# Substitutions in a minibinder against the flagellar chaperone FliS

The surface covered by this binder is a mostly helical face of FliS, a bacterial flagellar secretion chaperone, where hydrophobic side chains lie among charged and polar ones. The binder has 92 residues and meets it with two helices. Every structure and binding outcome here is computed, not measured.

Target sequence: MMAATNHKQFDAYKNTEISTANQGKLIIMLYDGAIRFLRLAVENMDPRSYDVVNTNIIKAQDIITELMLSLNMEEGGEIAENLFNIYAYLKKRLLEANIAKDVATVDEVLKLLGDLRSAWEEVSQKEAGRPQAAATELRSQGASFSIQG

Starting binder sequence: NEENEEEIEELERFIAFLSQQIERSEKDLKRVEERIEIVKALLKRADDDDEEKLKAILRRYRRVRRFLREILEELRRRKRYAEEMLREYRAQ

The two are predicted to dock like this:
């Protein structure tokens, strides 16, 4: 009986406290990481440092894969569908930018990521202040991240 | 034939770049495939509440896998074309 009671308390804690806070911060950290890598690629866009460009664009593309895996299609509906297509587009644009070593294309991706980051930050603030219904939805996404983990 | 030598060197560098991209894409794809297998295993033990959530996750992961496979096939196609061009320049 003691073990079952502790398990239920732990599950409630995970579903309410840890999942909500961790998911919001993890997504924003992923955007910040991708942006940082792409800025490093732009700063090193010179034939003598193309290895640095290649590595950093690949790292940003890997982060975008994580963002695609993190989408909650059940809650997001059309918005999540649009985000998936945007992320797929960004990965393709970055591949072409890396092939052509085209700074302007990387800069366009950087602007889009910045805009998306700002939108995610706004959503995260609203979710943190919302009642239990919002916490329930975020618990669903938290379970998805735990499986990836 | 200095022009051919410069083209050969450029093609060799491009093929090396494509090989690096293919290797990274293969690793990215393998990571997603491993997560798919984990979700499939969890589905076998899932109760009704967890089943729908895991099915949604599985659909999402499979969609990402299909997209990554398309990227990988595009990279492999470009590499084969570059290798064909390199053989033509070397034969001249």
């Amino acid at each position: 009986m003691m073990a079952a009671t502790n398990h239920k308390q732990f599950d409630a804690y995970k579903n309410t406290e840890i999942s909500t806070a961790n998911q919001g911060k993890l997504i924003i950290m992923l955007y910040d990481g991708a942006i940082r890598f792409l800025r490093l690629a732009v700063e090193n866009m010179d034939p003598r440092s193309y290895d640095v460009v290649n590595t950093n664009i690949i790292k940003a593309q890997d982060i975008i894969t994580e963002l695609m895996l993190s989408l909650n299609m059940e809650e997001g509906g059309e918005i999540a569908e649009n985000l998936f297509n945007i992320y797929a587009y960004l990965k393709k644009r970055l591949l072409e930018a890396n092939i052509a070593k085209d700074v302007a294309t990387v800069d366009e991706v950087l602007k889009l990521l910045g805009d998306l980051r700002s939108a995610w930050e706004e959503v995260s603030q609203k979710e943190a202040g919302r009642p239990q219904a919002a916490a329930t939805e975020l618990r669903s996404q938290g379970a998805s991240f735990s499986i990836q983990g | 034939n200095e022009e051919n030598e410069e083209e050969i060197e450029e093609l060799e560098r491009f093929i090396a770049f494509l090989s690096q991209q293919i290797e990274r894409s293969e690793k990215d794809l393998k990571r997603v495939e491993e997560r798919i297998e984990i979700v499939k295993a969890l589905l076998k033990r899932a109760d009704d509440d967890d089943e729908e959530k895991l099915k949604a996750i599985l659909r999402r992961y499979r969609r990402v896998r299909r997209f990554l496979r398309e990227i990988l096939e595009e990279l492999r196609r470009r590499k084969r074309y570059a290798e064909e061009m390199l053989r033509e320049y070397r034969a001249q």

Each design is made from, and compared with, the template, meaning the best design so far. Substituted positions always belong to the binder.

## Design 1: R to K at position 35, K to R at position 53

Binder R35, in helix 1, forms a salt bridge with target E66 and packs against target L69. Binder K53, in helix 2, grazes target E74. What follows when they trade identities?

Prediction: Computed binding is essentially unchanged, and the template stays. K35 keeps the L69 contact without the salt bridge, while R53 still grazes E74. That bridge appears dispensable in this pairing.

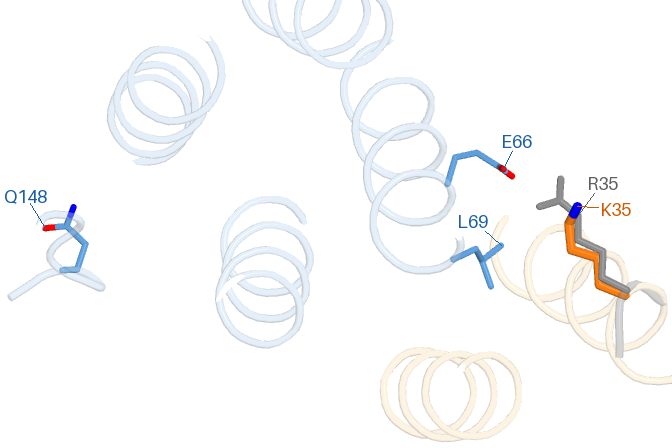
R to K at position 35 near target E66 and L69, with the old side chain gray, the new one orange and target residues blue. The close-ups each come from a single predicted structure, whose polar contacts are dashed; the text follows the consensus of the predictions, so the two can differ.

## Design 2: Y to H at position 61

Binder Y61, in helix 2, rests against target L69. How does a smaller, more polar ring fare?

Prediction: It ranks about the same and is not adopted. H61 still meets L69 and hydrogen-bonds to target Y13. Contacts also appear elsewhere with target F10 and E17, without evident benefit.

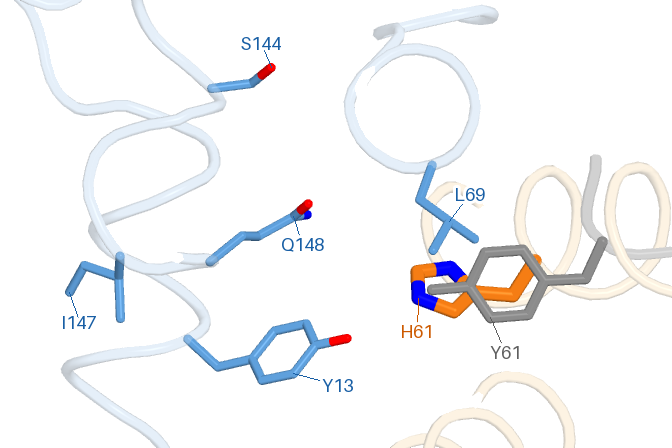
Y to H at position 61, with target Y13 and L69.

## Design 3: A to T at position 56

Binder A56, in helix 2, lies against target E74. Does a larger, polar residue matter?

Prediction: Predicted affinity holds steady, so the template stands. T56 makes the same contact, suggesting room for threonine but no partner for its hydroxyl.

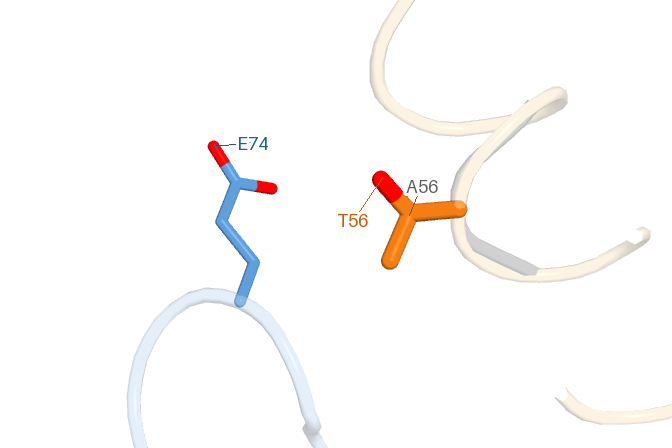
A to T at position 56, beside target E74.

## Design 4: R to K at position 60, R to Y at position 78

In helix 2, binder R60 packs against target L69 and L71 and hydrogen-bonds to their backbone. Binder R78 pairs with target E96 and touches I99. What does replacing both do?

Prediction: The design is inferior by the score and is dropped. K60 retains the arginine's contacts and adds target M73. Y78 keeps I99 but cannot form the salt bridge, a plausible cost, though neither substitution is tested alone.

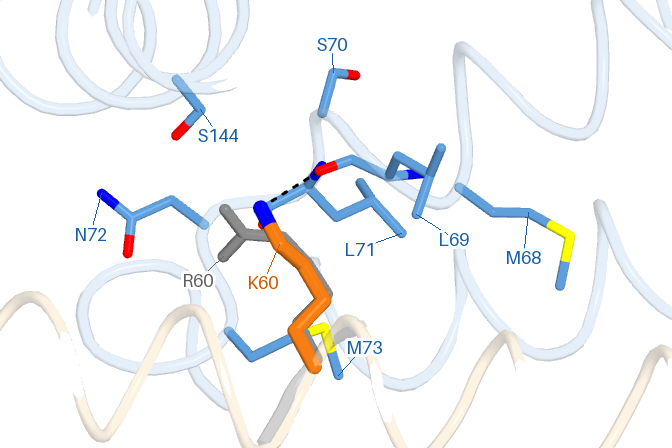
R to K at position 60, with target L69, L71 and M73.

## Design 5: F to W at position 17

Binder F17, in helix 1, nestles against target N54, N98 and I99. How does a larger aromatic ring compare?

Prediction: Computed binding goes down, and F17 stays. W17 keeps those neighbors and hydrogen-bonds to N54. Elsewhere, binder D50 gains a salt bridge with target K14, while binder D28 stops packing on target T65. The extra bulk may disturb how the helix sits.

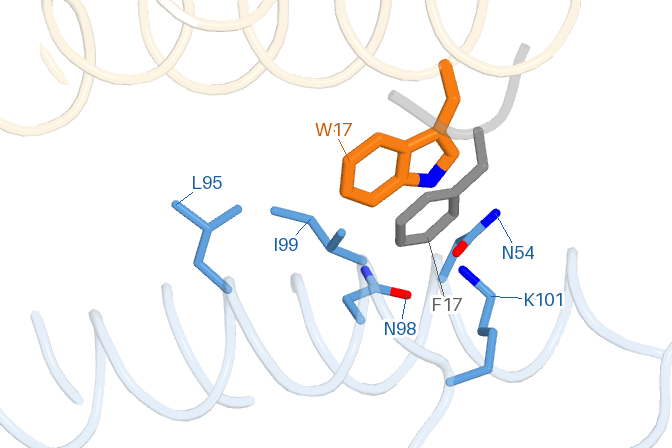
F to W at position 17, with target N54, N98 and I99.

## Design 6: D to Y at position 28, K to S at position 53

Binder D28, in helix 1, packs against and hydrogen-bonds to target T65 and forms a salt bridge with K91, but lies near the like-charged D62. Binder K53 skims target E74. What happens without these two charges?

Prediction: The pair is predicted to diminish binding and is discarded. Y28 lies against target D62, T65 and E66, hydrogen-bonding to E66 and the D62 backbone. S53 has no stable contact. The K91 bridge vanishes, as does the one from binder R31 to E66, and these losses may outweigh the new bonds.

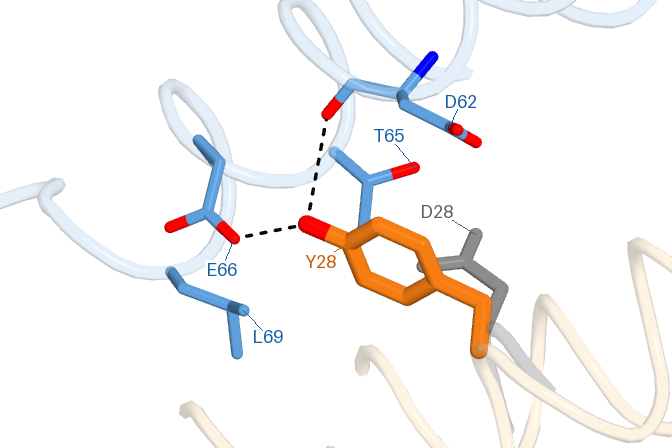
D to Y at position 28, with target D62, T65 and E66 and the old binder overlaid on the new pose.

## Design 7: R to D at position 24, R to K at position 60

Binder R24, in helix 1, touches target I58 and forms a salt bridge with D62. Binder R60 holds target L69 and L71 through packing and backbone hydrogen bonds. How does this combination rank?

Prediction: It ranks better and becomes the template, carrying both substitutions forward. D24 keeps I58 but loses the bridge, while K60 preserves the old contacts and adds target M73. That added packing could help, but K60 also appears in the lower-ranked design 4, and the credit cannot be divided.

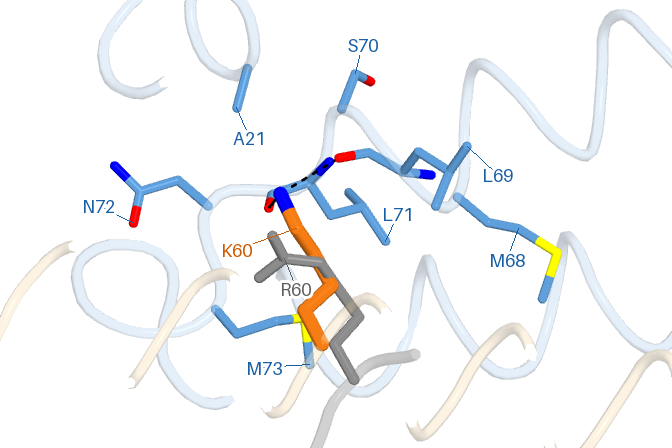
R to K at position 60, with target L69, L71 and M73.

## Design 8: R to K at position 63

Binder R63, in helix 2, forms a salt bridge with target E81, packs against F84 and hydrogen-bonds to N85. What does lysine do here?

Prediction: The ranking hardly moves, and R63 remains. K63 keeps E81 and F84 but not N85, so that hydrogen bond seems to contribute little.

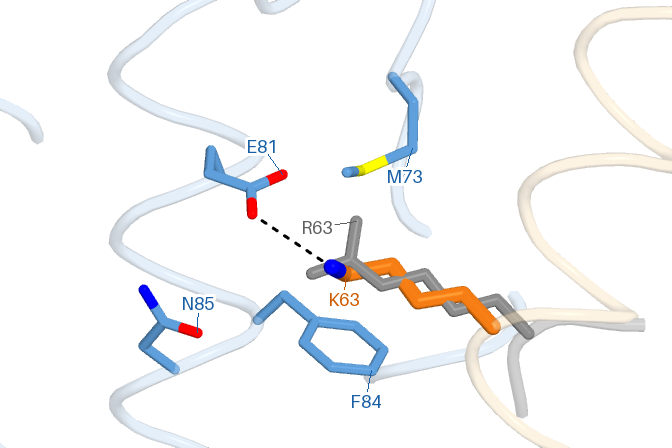
R to K at position 63, with target E81, F84 and N85.

## Design 9: F to V at position 67

Binder F67, in helix 2, contacts target M68, A88, K91 and K92. What is the effect of a much smaller hydrophobic residue?

Prediction: Predicted affinity is higher, and V67 joins the template. Valine packs against target M68, F84 and A88. Binder E70 now forms a salt bridge with target K92, and binder I71 reaches K91. Removing the ring probably lets these neighbors engage the lysines while valine fills the hydrophobic patch.

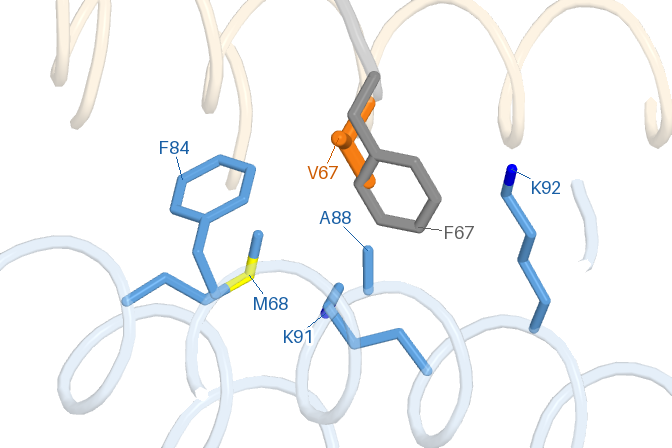
F to V at position 67, with target M68, F84, A88, K91 and K92.

## Design 10: V to M at position 64, I to W at position 71

In helix 2, binder V64 sits against target M68, L69 and F84, and binder I71 against target K91 and K92. What comes of enlarging both?

Prediction: The design is far inferior by the score and is set aside. No reliable binding pose emerges, so new contacts cannot be described. Crowding is plausible, but either substitution could be responsible.

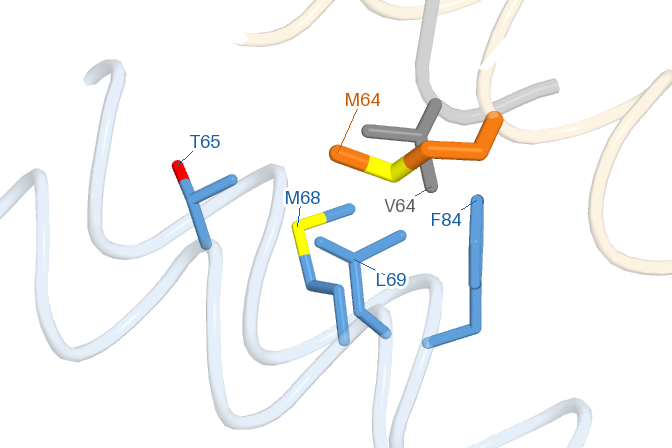
V to M at position 64, with target M68, L69 and F84.

## Design 11: V to L at position 64

Binder V64 faces the hydrophobic cluster of target M68, L69 and F84. Does one extra carbon matter?

Prediction: Computed binding falls sharply, so V64 stays. L64 touches the same residues, but helix 1 loses the packing of D28 on target T65 and of V32 on L69, along with the bridge from R35 to E66. The longer side chain may prop the binder away, an explanation that also fits methionine.

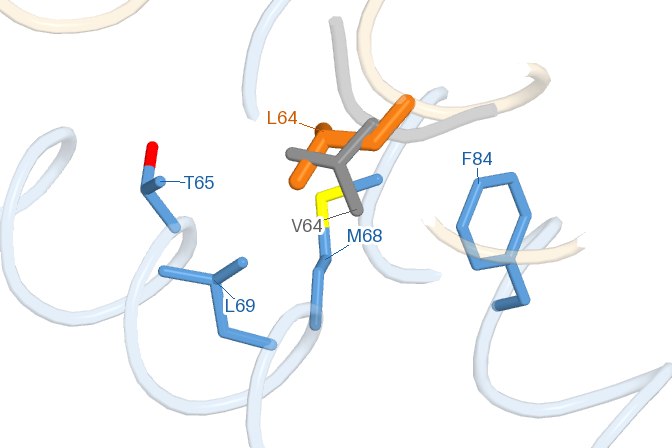
V to L at position 64, with target M68, L69 and F84.

## Design 12: F to W at position 17, Y to H at position 61

Binder F17 contacts target N54, N98 and I99. In the current template, binder Y61 hydrogen-bonds to target E17 besides touching L69. How do these substitutions behave together?

Prediction: The design ranks far worse and is not kept. W17 adds a hydrogen bond to N54, and H61 bonds to target Y13 instead of E17. Binder V39 gains contact with Y13, but Q21, V32 and K60 lose their packing on target I58, L69 and L71, respectively. Earlier results make tryptophan the likelier cause.

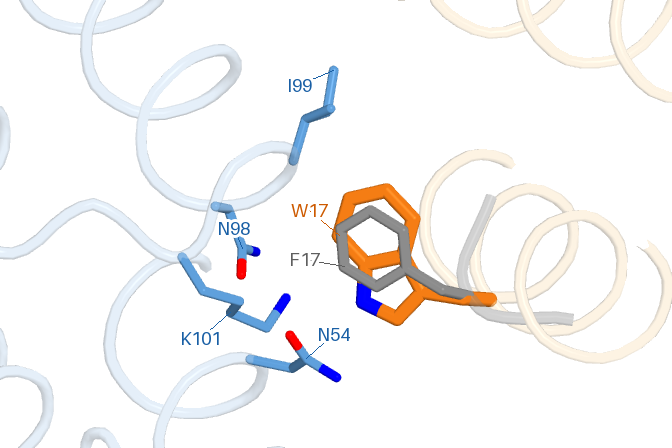
F to W at position 17, with target N54, N98 and I99.

## Design 13: E to K at position 52, E to D at position 74

In helix 2, binder E52 has no lasting target contact, and binder E74 only brushes target L95. What do a charge reversal and a shorter acid bring?

Prediction: Predicted affinity is about level, leaving the template in place. Binder K52 grazes the target's E74, and binder D74 still brushes L95. Both seem too peripheral to matter much.

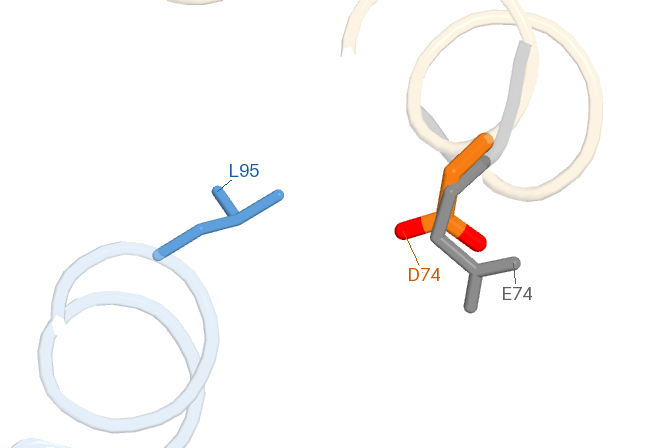
E to D at binder position 74, near target L95.

## Design 14: R to A at position 35, R to Y at position 78

Binder R35 pairs with target E66 and leans on L69. In this template, binder R78 touches only target I99. What happens when both arginines go?

Prediction: Computed binding drops steeply, and the arginines are retained. The complex has no dependable pose. Alanine may give up packing that lysine preserved in design 1, but Y78 has now appeared in two lower-ranked designs, so the cause is unresolved.

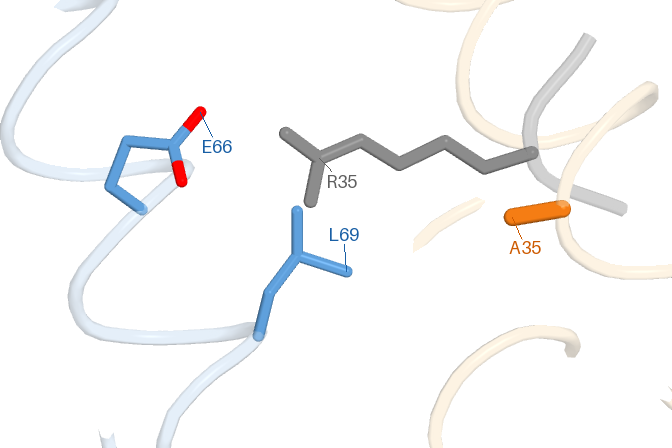
R to A at position 35, with target E66 and L69.

## Design 15: F to V at position 14, Y to H at position 61

Binder F14, in helix 1, rests on target I99, while binder Y61 contacts target E17 and L69. How do smaller residues at both sites perform?

Prediction: They are predicted to diminish binding greatly and are not adopted. V14 makes no consistent contact, and H61 keeps only L69. Binder L18 picks up I99, and binder V39 and L42 meet target Y13, but binder V32 and K60 lose packing on L69 and L71. Valine may be too short, though the lost E17 bond could also contribute.

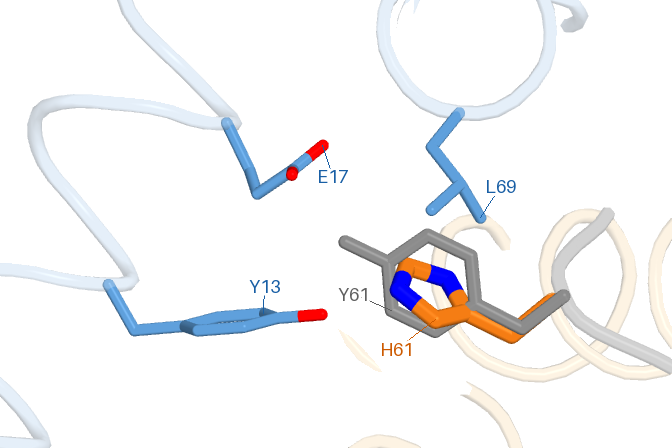
Y to H at position 61, with target Y13, E17 and L69.

## Design 16: Q to D at position 20

Binder Q20, in helix 1, has no persistent target contact. Does a negative charge here register?

Prediction: The design ranks alongside the template, which stays. D20 likewise stays clear of the target, which probably explains the indifference.

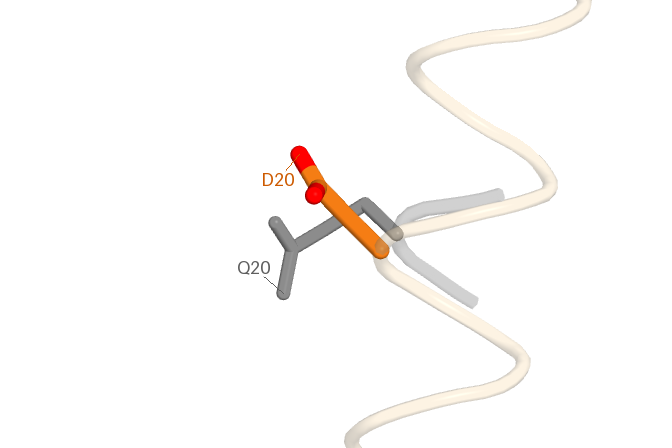
Q to D at position 20, with no target residue near enough to draw.

## Design 17: F to W at position 17

Binder F17 still sits against target N54, N98 and I99. How does tryptophan alone fare in the current template?

Prediction: Predicted affinity is much lower, and F17 is kept. W17 again hydrogen-bonds to N54, but binder F14 loses target I99 and binder Q21 loses target I58. The larger ring seems to displace its neighbors, and it could by itself account for design 12.

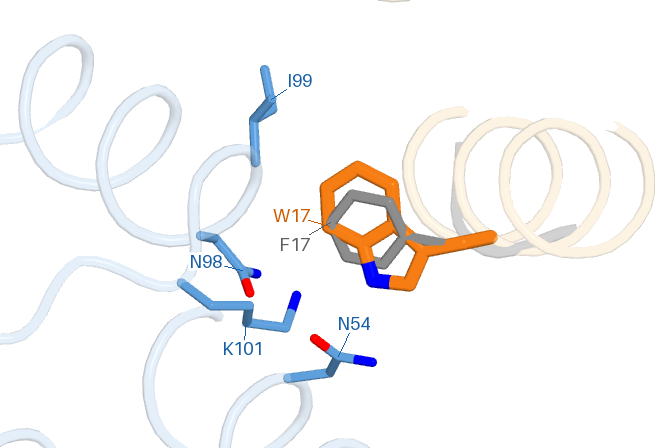
F to W at position 17, with target N54, N98 and I99.

## What this target wants from a binder

The best design overall is design 9, which combines R to D at position 24, R to K at position 60 and F to V at position 67. It ranks better than the start, and its interface is confidently predicted.

Final binder sequence: NEENEEEIEELERFIAFLSQQIEDSEKDLKRVEERIEIVKALLKRADDDDEEKLKAILRKYRRVRRVLREILEELRRRKRYAEEMLREYRAQ

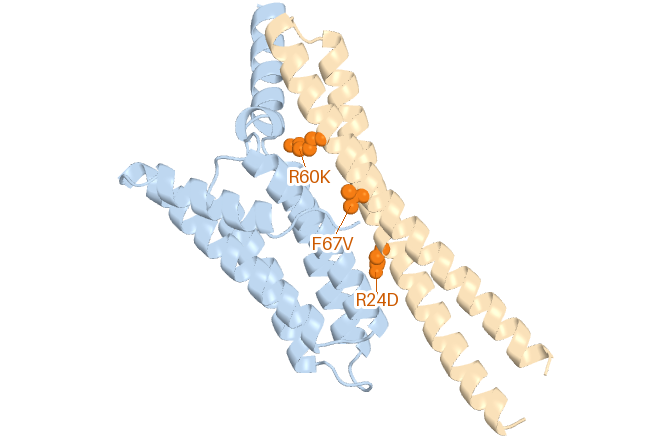
The final complex, with the target pale blue, the binder pale orange and side chains that differ from the start as orange spheres.

The predictions favor compact hydrophobic residues against target M68, L69, F84 and A88. Valine ranks above leucine at binder position 64 and above phenylalanine at 67. Near target I99, they favor phenylalanine over tryptophan at 17 and, less certainly, keeping phenylalanine at 14.

Around these sites, the best model places K60 against the backbone of target L69 and L71, and Y61 against target E17. Binder R31 and R35 pair with target E66, R63 with E81, D50 with K14, and D28 and E70 with K91 and K92. Lysine is tolerated at 35 and 63, while D24 and K60 are supported only as a pair. Peripheral positions 20, 52, 56 and 74 accept the substitutions tried without a predicted gain.

The computed results argue against extra bulk at 17 and 64 and, with evidence only from paired substitutions, against tyrosine at 28 or 78, alanine at 35 and tryptophan at 71. Overall, they favor side chains sized to keep both helices seated, even over larger ones that add a hydrogen bond.